# Reading an antibody interface with a Faecalibacterium Tat signal sequence protein

A glutamate stands out on one strand of this target, a negative charge right beside a patch of phenylalanines. The protein is annotated as a Tat (twin-arginine translocation) pathway signal sequence from Faecalibacterium, and the binder is an antibody Fv.

Target sequence: MKNITRRGFLQLMAATALVCATAPLTGCGKKNKKKLIIGTWYRQGSDDLAFTIYDDGTCMIDNDYGKGTWSIANEDQFTLTGFYGNSEIFTIIAIDKKSVTFGPPNADKNTDQTIVFWHTAEDAKNNAG

Starting Fv: VH: EVQLVQSGAEVKKPGSSVKVSCKASGYPFRPHHISWVRQAPGQGLEWMGEIITAIEFAYYAQKFQGRVTITADESTSTAYMELSSLRSEDTAVYYCARLRAEEDLPPYWGQGTLVTVSS VL: NFMLTQPHSVSESPGKTVTISCTRSSGSIGDEDVQWYQQRPGSAPTTVIYRNDKRPSGVPDRFSGSIDSSSNSASLTISGLKTEDEADYYCQSYLNINGYYVFGGGTKLTVL

Backbone model:
């Protein structure tokens, strides 16, 4: 398993977030994951909203109020803040217009430690597994 | 006051499963990480896994992958650890802990749950 | 991955100062915060130091933590040693940002 240090990660996050915040209207196609991650997300098997990703680089992670930030680094390392000042990093194993599959940070592509989220509660419930 | 209160001691036979609960209070539960750590008699601390309760995503140590399941119930502020296919070497005290140290919020441990596996 | 190595045991007399080391096997000790736990026999661990050098409320100021990049180690220092300080002590750090945790093997402190 490849480890990213907390300090090194924070420096990378800041640089990535700045770049993303300044280019909201790119039509390049190479940023499909950033377009696909935007929206509401429901955990597979649940109709409870888990988190929301906004196109301005912010996110909402729980119902207790407050906003976090998000970014994607190294093409597949998705970062989500909003856990009382902490950050979580996930590997995007797969993503399409309906769903995202996350693995642990810097996951091996063969990892079986995954979690699936859907853009809608209906799809999340229909795919309860 | 932060509290992590665990279920009581268990005696189990080999091949069975055990499910230990951990009820949190004194801090917001939903955006928290709960880890499970075990300690065999006379041994050190061994991390088993962690759940991000807000999104119900659990990570496991490789040693326990396939035998351990960590879950959470937000409505009761309770995390659970289930260990299956128990063996005698699984005899240990099992702790839940909030191990992510945050500004002004140090790690905190539950009181522990003794699980004894014997025939 | 890395290991955290602690001496198996240390001993010192009441009133003296003891230092318990925690050496990281690869990468830099400064890459991730270090926590220290005290565990008395039959009890759960309790935090005495977190984020390298911070004391939780209620922990005496004779407990201190430090990082030394030259030896790639963290240290727990207990000054004015008391018999009630006799316990096992564990250091802990992180493998990555999401909190895969590494524990040191533990150090038994005996107060003679």

All structures here are computed, and each effect on binding is a model's estimate rather than a measurement. Antibody residues are labelled heavy or light and numbered sequentially along each chain. Each design is compared with the parent sequence, meaning the best one so far.

## 1. Heavy P31H

Heavy Pro31, in CDR-H1, rests against target Tyr84. Histidine here is predicted to improve binding greatly, and this design becomes the parent sequence. His31 meets target Tyr65, while light Asn98 gains a hydrogen bond to target Glu88. A larger, polar ring probably suits this tyrosine-lined edge, though adjustments elsewhere may contribute.

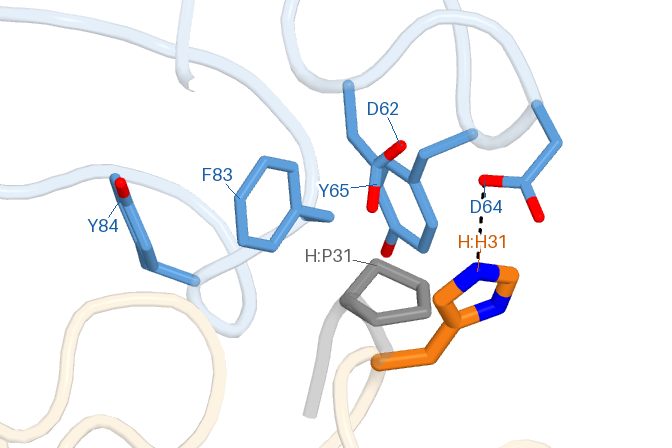
Heavy P31H, with the old side chain gray, the new one orange, and target residues including Tyr65 and Tyr84 blue. In every panel, a dashed line is a polar contact in that particular model; the discussion ignores those that don't recur across predictions.

## 2. Heavy A101W

Heavy Ala101, in CDR-H3, has no lasting contact with the target. Tryptophan leaves predicted binding essentially unchanged, so the parent sequence stays. Neighbouring heavy Arg100 now touches target Asn86, but the indole finds no steady partner, which may be why its bulk adds nothing.

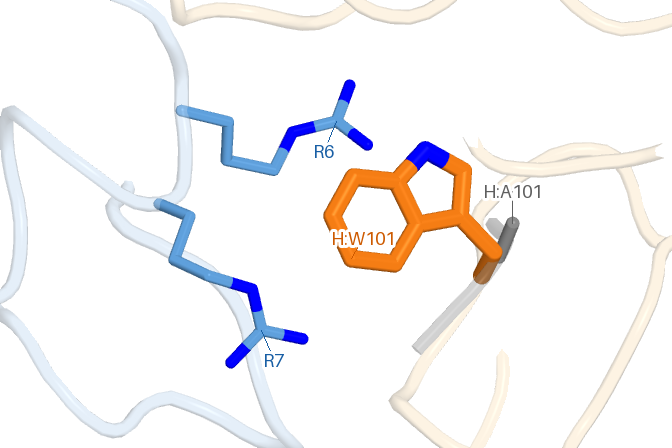
Heavy A101W, with target Arg6 and Arg7.

## 3. Heavy E102T

Heavy Glu102 only grazes target Gly85 and Asn86. The replacement is predicted to improve binding and is carried forward. Thr102 makes no persistent contact, so the contacts do not explain the gain. One possibility is that shedding a negative charge helps near a site containing target Asp62 and Glu88.

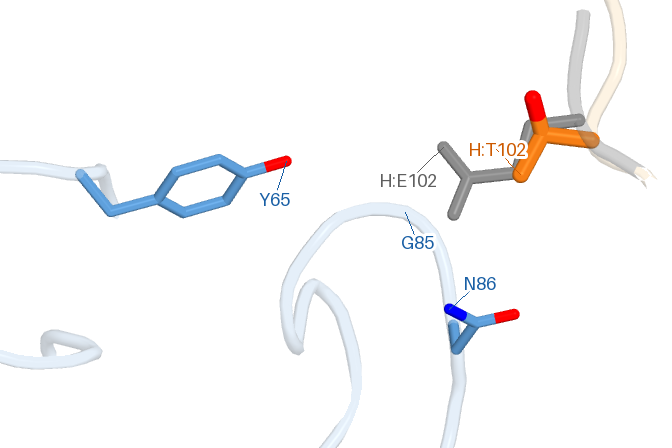
Heavy E102T, with target Tyr65, Gly85 and Asn86.

## 4. Heavy E56Y

Heavy Glu56, in CDR-H2, forms a salt bridge with target Arg43. Tyrosine is predicted to impair binding severely. It still lies against the arginine but cannot pair with its charge, suggesting that the carboxylate matters more than contact alone.

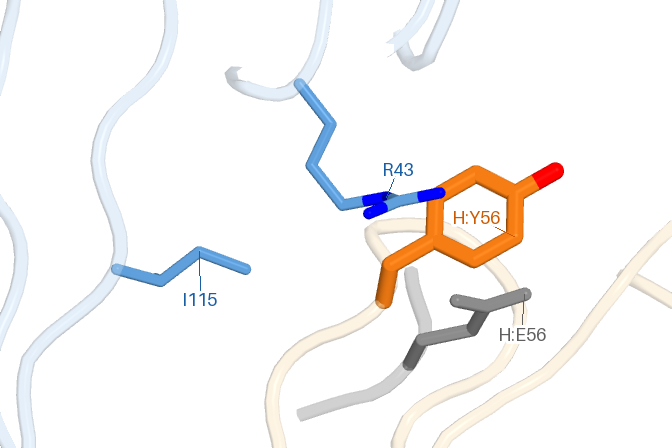
Heavy E56Y, with target Arg43 and Ile115.

## 5. Light L95D

Light Leu95, in CDR-L3, does not steadily touch the target. Aspartate is predicted to impair binding. It finds no partner either, but hydrogen bonds from heavy Ala58 to target Gln113 and from heavy Tyr59 to target Glu88 disappear. The effect looks indirect: the leucine may help support the binding loops.

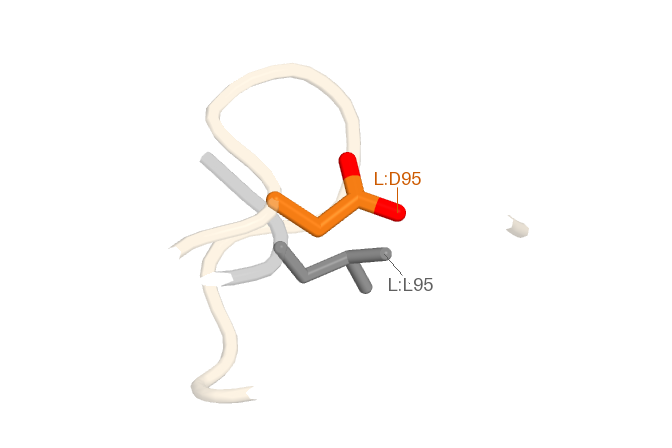
Light L95D, with no target residue near enough to draw.

## 6. Heavy F57L

Heavy Phe57 nestles among target Phe90, Gly103, Gln113, Thr114 and Ile115. The replacement is predicted to impair binding sharply. Leucine loses touch with Gly103 and Gln113, and the antibody shifts on the target. Spanning this surface seems to take a broad, flat ring as well as hydrophobicity.

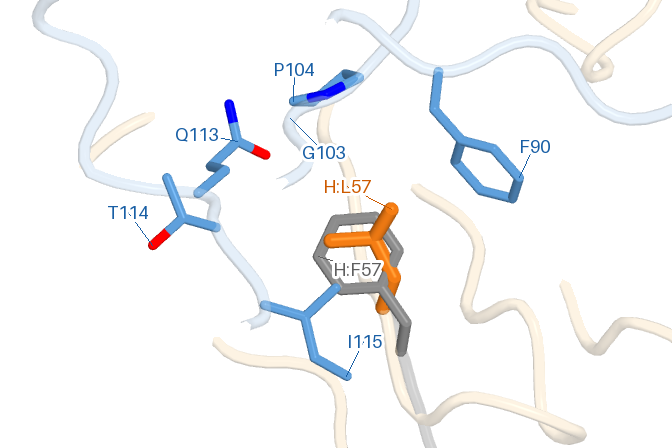
Heavy F57L, with target Phe90, Gly103, Pro104 and Gln113 through Ile115.

## 7. Heavy I52V

Heavy Ile52 contacts target Phe83, Glu88 and Phe90. Valine, just one carbon smaller, is predicted to impair binding greatly. It reaches only Glu88, and the antibody changes position. That carbon probably completes a close fit against the phenylalanines, so even a conservative replacement can be costly.

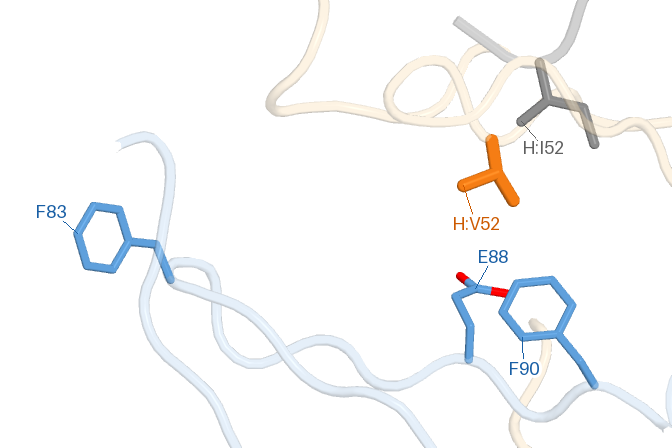
Heavy I52V, with target Phe83, Glu88 and Phe90.

## 8. Light N98F

Light Asn98 hydrogen-bonds to target Glu88 and the backbone of Ile89, and leans on Ile89 and Pro105. Phenylalanine is predicted to impair binding severely. The antibody cannot be placed reliably, so its new contacts are unknown. A bulky ring that cannot replace the amide's hydrogen bonds is a plausible cause.

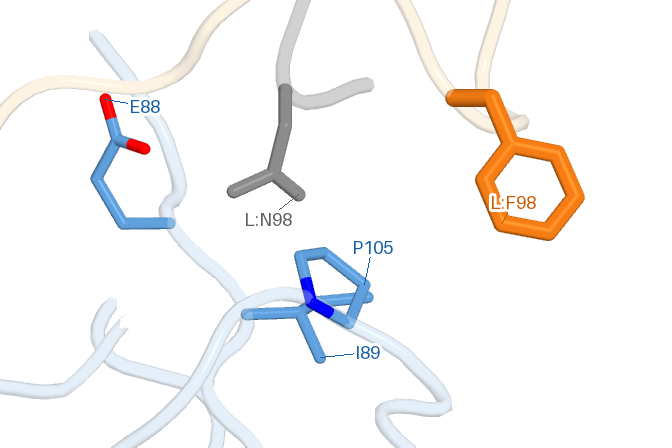
Light N98F laid onto the parent's pose, with target Glu88, Ile89 and Pro105.

## 9. Heavy H31V

In the current parent sequence, heavy His31 touches target Tyr65 and Tyr84. Valine is predicted to impair binding markedly. It keeps Tyr84 but loses Tyr65, and the binding pose moves. Like the original proline, valine may lack the reach and polarity that this edge favors.

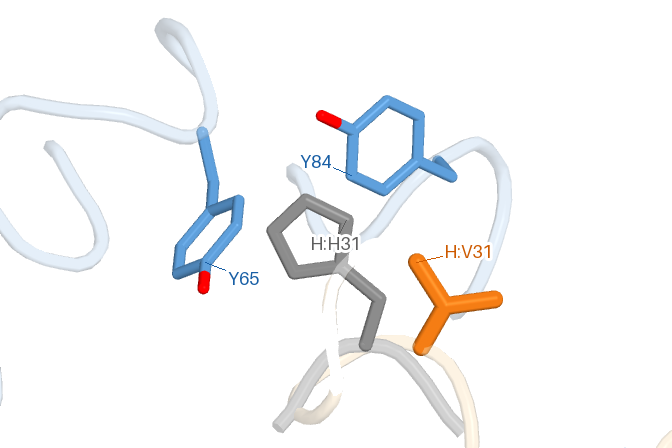
Heavy H31V, with target Tyr65 and Tyr84.

## 10. Light N98Y

Light Asn98, with its hydrogen bonds to target Glu88 and the Ile89 backbone, now becomes tyrosine. This is predicted to impair binding, though less than phenylalanine does. Tyr98 gives up those bonds and settles against target Asn106. Both aromatic replacements suggest that a small polar side chain fits better.

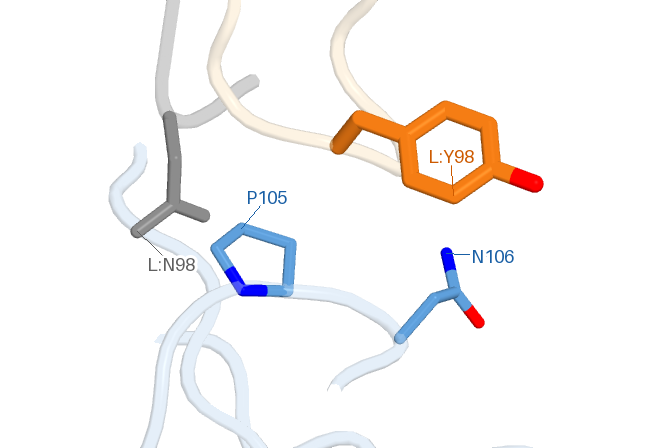
Light N98Y, with the parent laid onto the new pose beside target Pro105 and Asn106.

## 11. Heavy R30L

Heavy Arg30 makes a salt bridge with target Asp62. Leucine is predicted to impair binding strongly. Shorter and uncharged, it holds no steady contact with the target, which points to the lost charge pair as the likely cost.

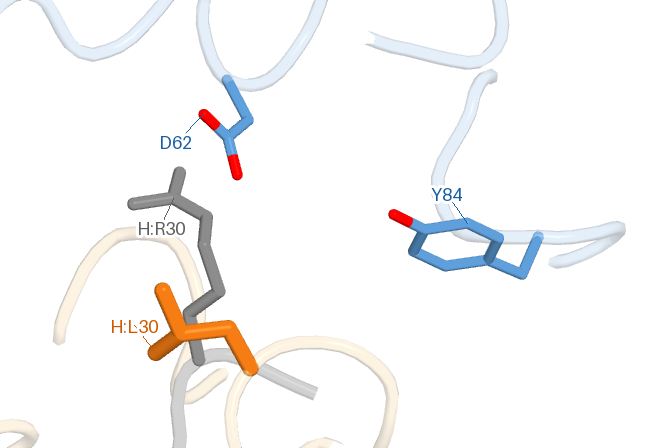
Heavy R30L, with target Asp62 and Tyr84.

## 12. Heavy H33N/A54I and light I97L

Heavy His33 hydrogen-bonds to target Glu88, heavy Ala54 brushes target Phe83 and Tyr84, and light Ile97 contacts target Ile89. Together, the replacements are predicted to impair binding greatly.

Heavy Asn33 and light Leu97 keep the same partners. Heavy Ile54 reaches target Ile61, while heavy Ile52 loses target Phe83. Extra bulk may disturb the seating of CDR-H2, but no single replacement can be blamed.

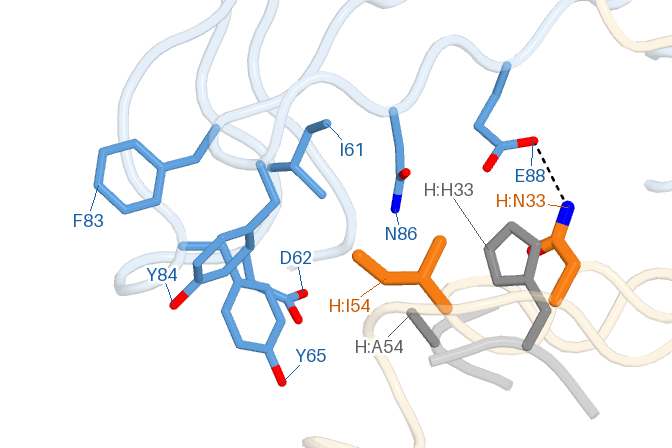
Heavy H33N/A54I, with target residues including Ile61, Phe83, Tyr84 and Glu88.

## 13. Heavy H33N/E56A/T102D

Heavy His33 bonds to target Glu88, heavy Glu56 pairs with target Arg43, and heavy Thr102 has no regular partner. The combination is predicted to impair binding.

The pose shifts, although heavy Asn33 preserves the hydrogen bond. Heavy Ala56 only skims target Arg43 and Ile115, and heavy Asp102 scarcely meets target Tyr84 and Gly85. The missing salt bridge and the returning negative charge in CDR-H3 could both contribute.

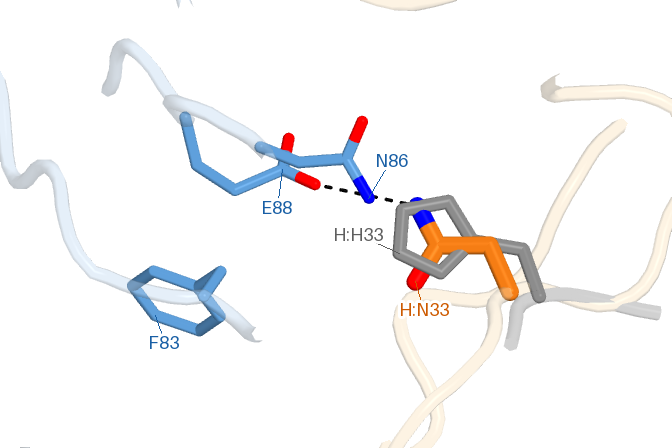
Heavy H33N, with target Phe83, Asn86 and Glu88.

## 14. Heavy H31Y/F57R/Y59A

Heavy His31 touches target Tyr65 and Tyr84, and heavy Phe57 covers the surface around target Phe90 and Ile115. Heavy Tyr59 hydrogen-bonds to target Glu88 and lies over Pro104 and Pro105. Replacing all three is predicted to impair binding severely.

No dependable arrangement of the complex emerges, so contacts cannot explain the result. Losing the Phe57 ring is a reasonable suspect given design 6, but the effects are not separated.

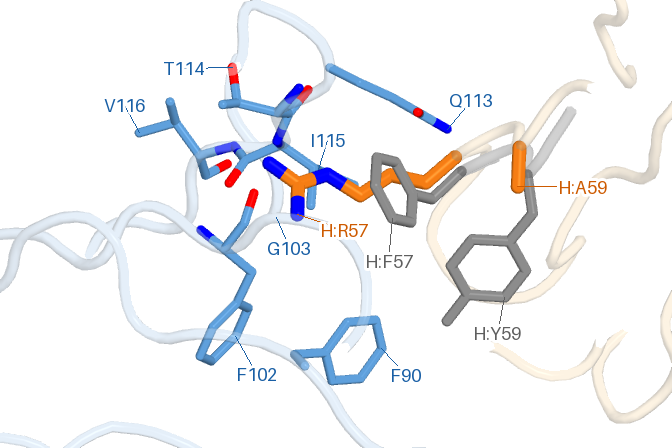
Heavy F57R/Y59A laid onto the parent's pose, with target residues including Phe90, Gly103 and Ile115.

## 15. Heavy H33N/I55F and light N96L

Heavy His33 bonds to target Glu88. Heavy Ile55 touches target Phe83, Phe90, Ile115 and Phe117, and its backbone hydrogen-bonds to target Arg43. Light Asn96 has no stable contact. This design is predicted to improve binding and becomes the parent sequence.

Heavy Phe55 sits among target Ala50, Phe51, Leu80, Phe83, Phe90 and Phe117. Light Leu96 meets target Ser87 and Ile89 as light Ile97 lets go of Ile89, and heavy Asn33 retains the bond to target Glu88. Fuller hydrophobic packing probably explains the gain, although none of these replacements is tested alone.

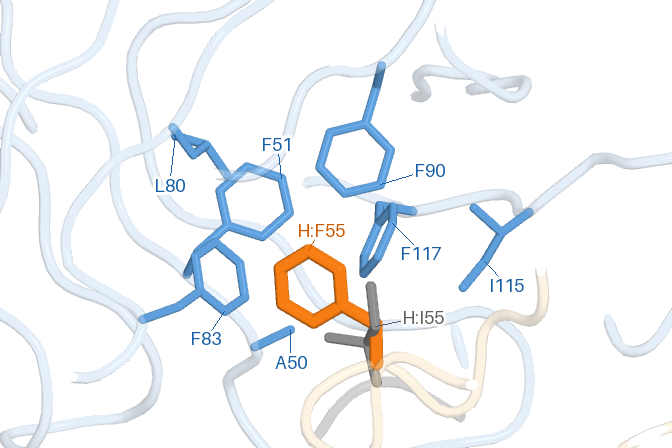
Heavy I55F, with target residues including Phe51, Leu80, Phe83, Phe90 and Phe117.

## 16. Heavy H31I/T102D and light L96R

Heavy His31 now rests on target Tyr84 and hydrogen-bonds to it. Heavy Thr102 grazes target Tyr84 and Asn86, and light Leu96 contacts target Ser87 and Ile89. These replacements are predicted to impair binding greatly.

Heavy Ile31 touches target Tyr84 without the hydrogen bond, heavy Asp102 hardly reaches that tyrosine, and light Arg96 keeps only target Ile89. The lost bond and the new unpaired charges may each play a part.

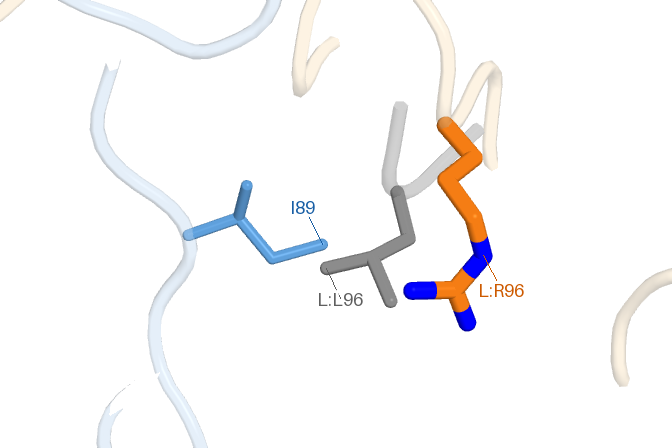
Light L96R, with the parent laid onto the new pose beside target Ile89.

## What this target wants from a binder

Design 15 ranks highest, with predicted binding far better than that of the starting Fv. It carries heavy P31H/H33N/I55F/E102T and light N96L.

Its sequence: VH: EVQLVQSGAEVKKPGSSVKVSCKASGYPFRHHNISWVRQAPGQGLEWMGEIITAFEFAYYAQKFQGRVTITADESTSTAYMELSSLRSEDTAVYYCARLRATEDLPPYWGQGTLVTVSS VL: NFMLTQPHSVSESPGKTVTISCTRSSGSIGDEDVQWYQQRPGSAPTTVIYRNDKRPSGVPDRFSGSIDSSSNSASLTISGLKTEDEADYYCQSYLLINGYYVFGGGTKLTVL

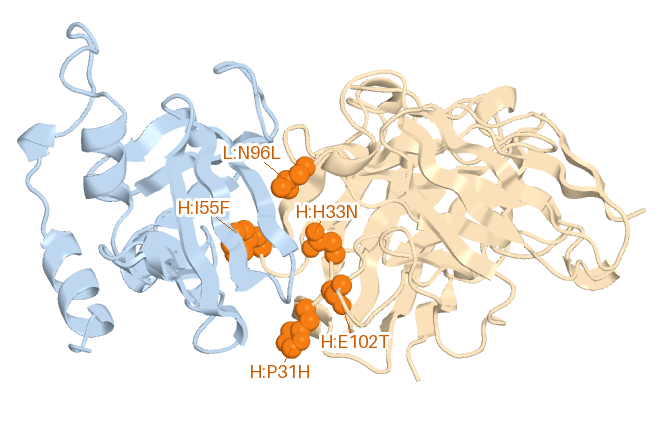
The whole final complex, with the target pale blue, the antibody pale orange and side chains that differ from the start as orange spheres.

The predictions favor a hydrophobic CDR-H2 fitted around target Phe90, with isoleucine at heavy 52 and phenylalanine at heavy 57. Phenylalanine at heavy 55 and leucine at light 96 extend the nonpolar contact, though they are favored only as a set with heavy Asn33.

Around that core, the predictions favor complementary charges: heavy Arg30 for target Asp62, and heavy Glu56 for target Arg43. Histidine is the preferred residue tried at heavy 31, beside target Tyr84. Target Glu88 takes a hydrogen bond from heavy Asn33 and a salt bridge from heavy Arg100, which may offset the like charge of nearby heavy Glu50. Light 98 does best as asparagine, which bonds to target Asn106 in the final model.

The computed results argue against shrinking heavy 52 or 57, removing the charge at heavy 30 or 56, and placing an aromatic ring at light 98. They also disfavor acidic side chains at heavy 102 and light 95, even though these positions make little or no direct contact with the target.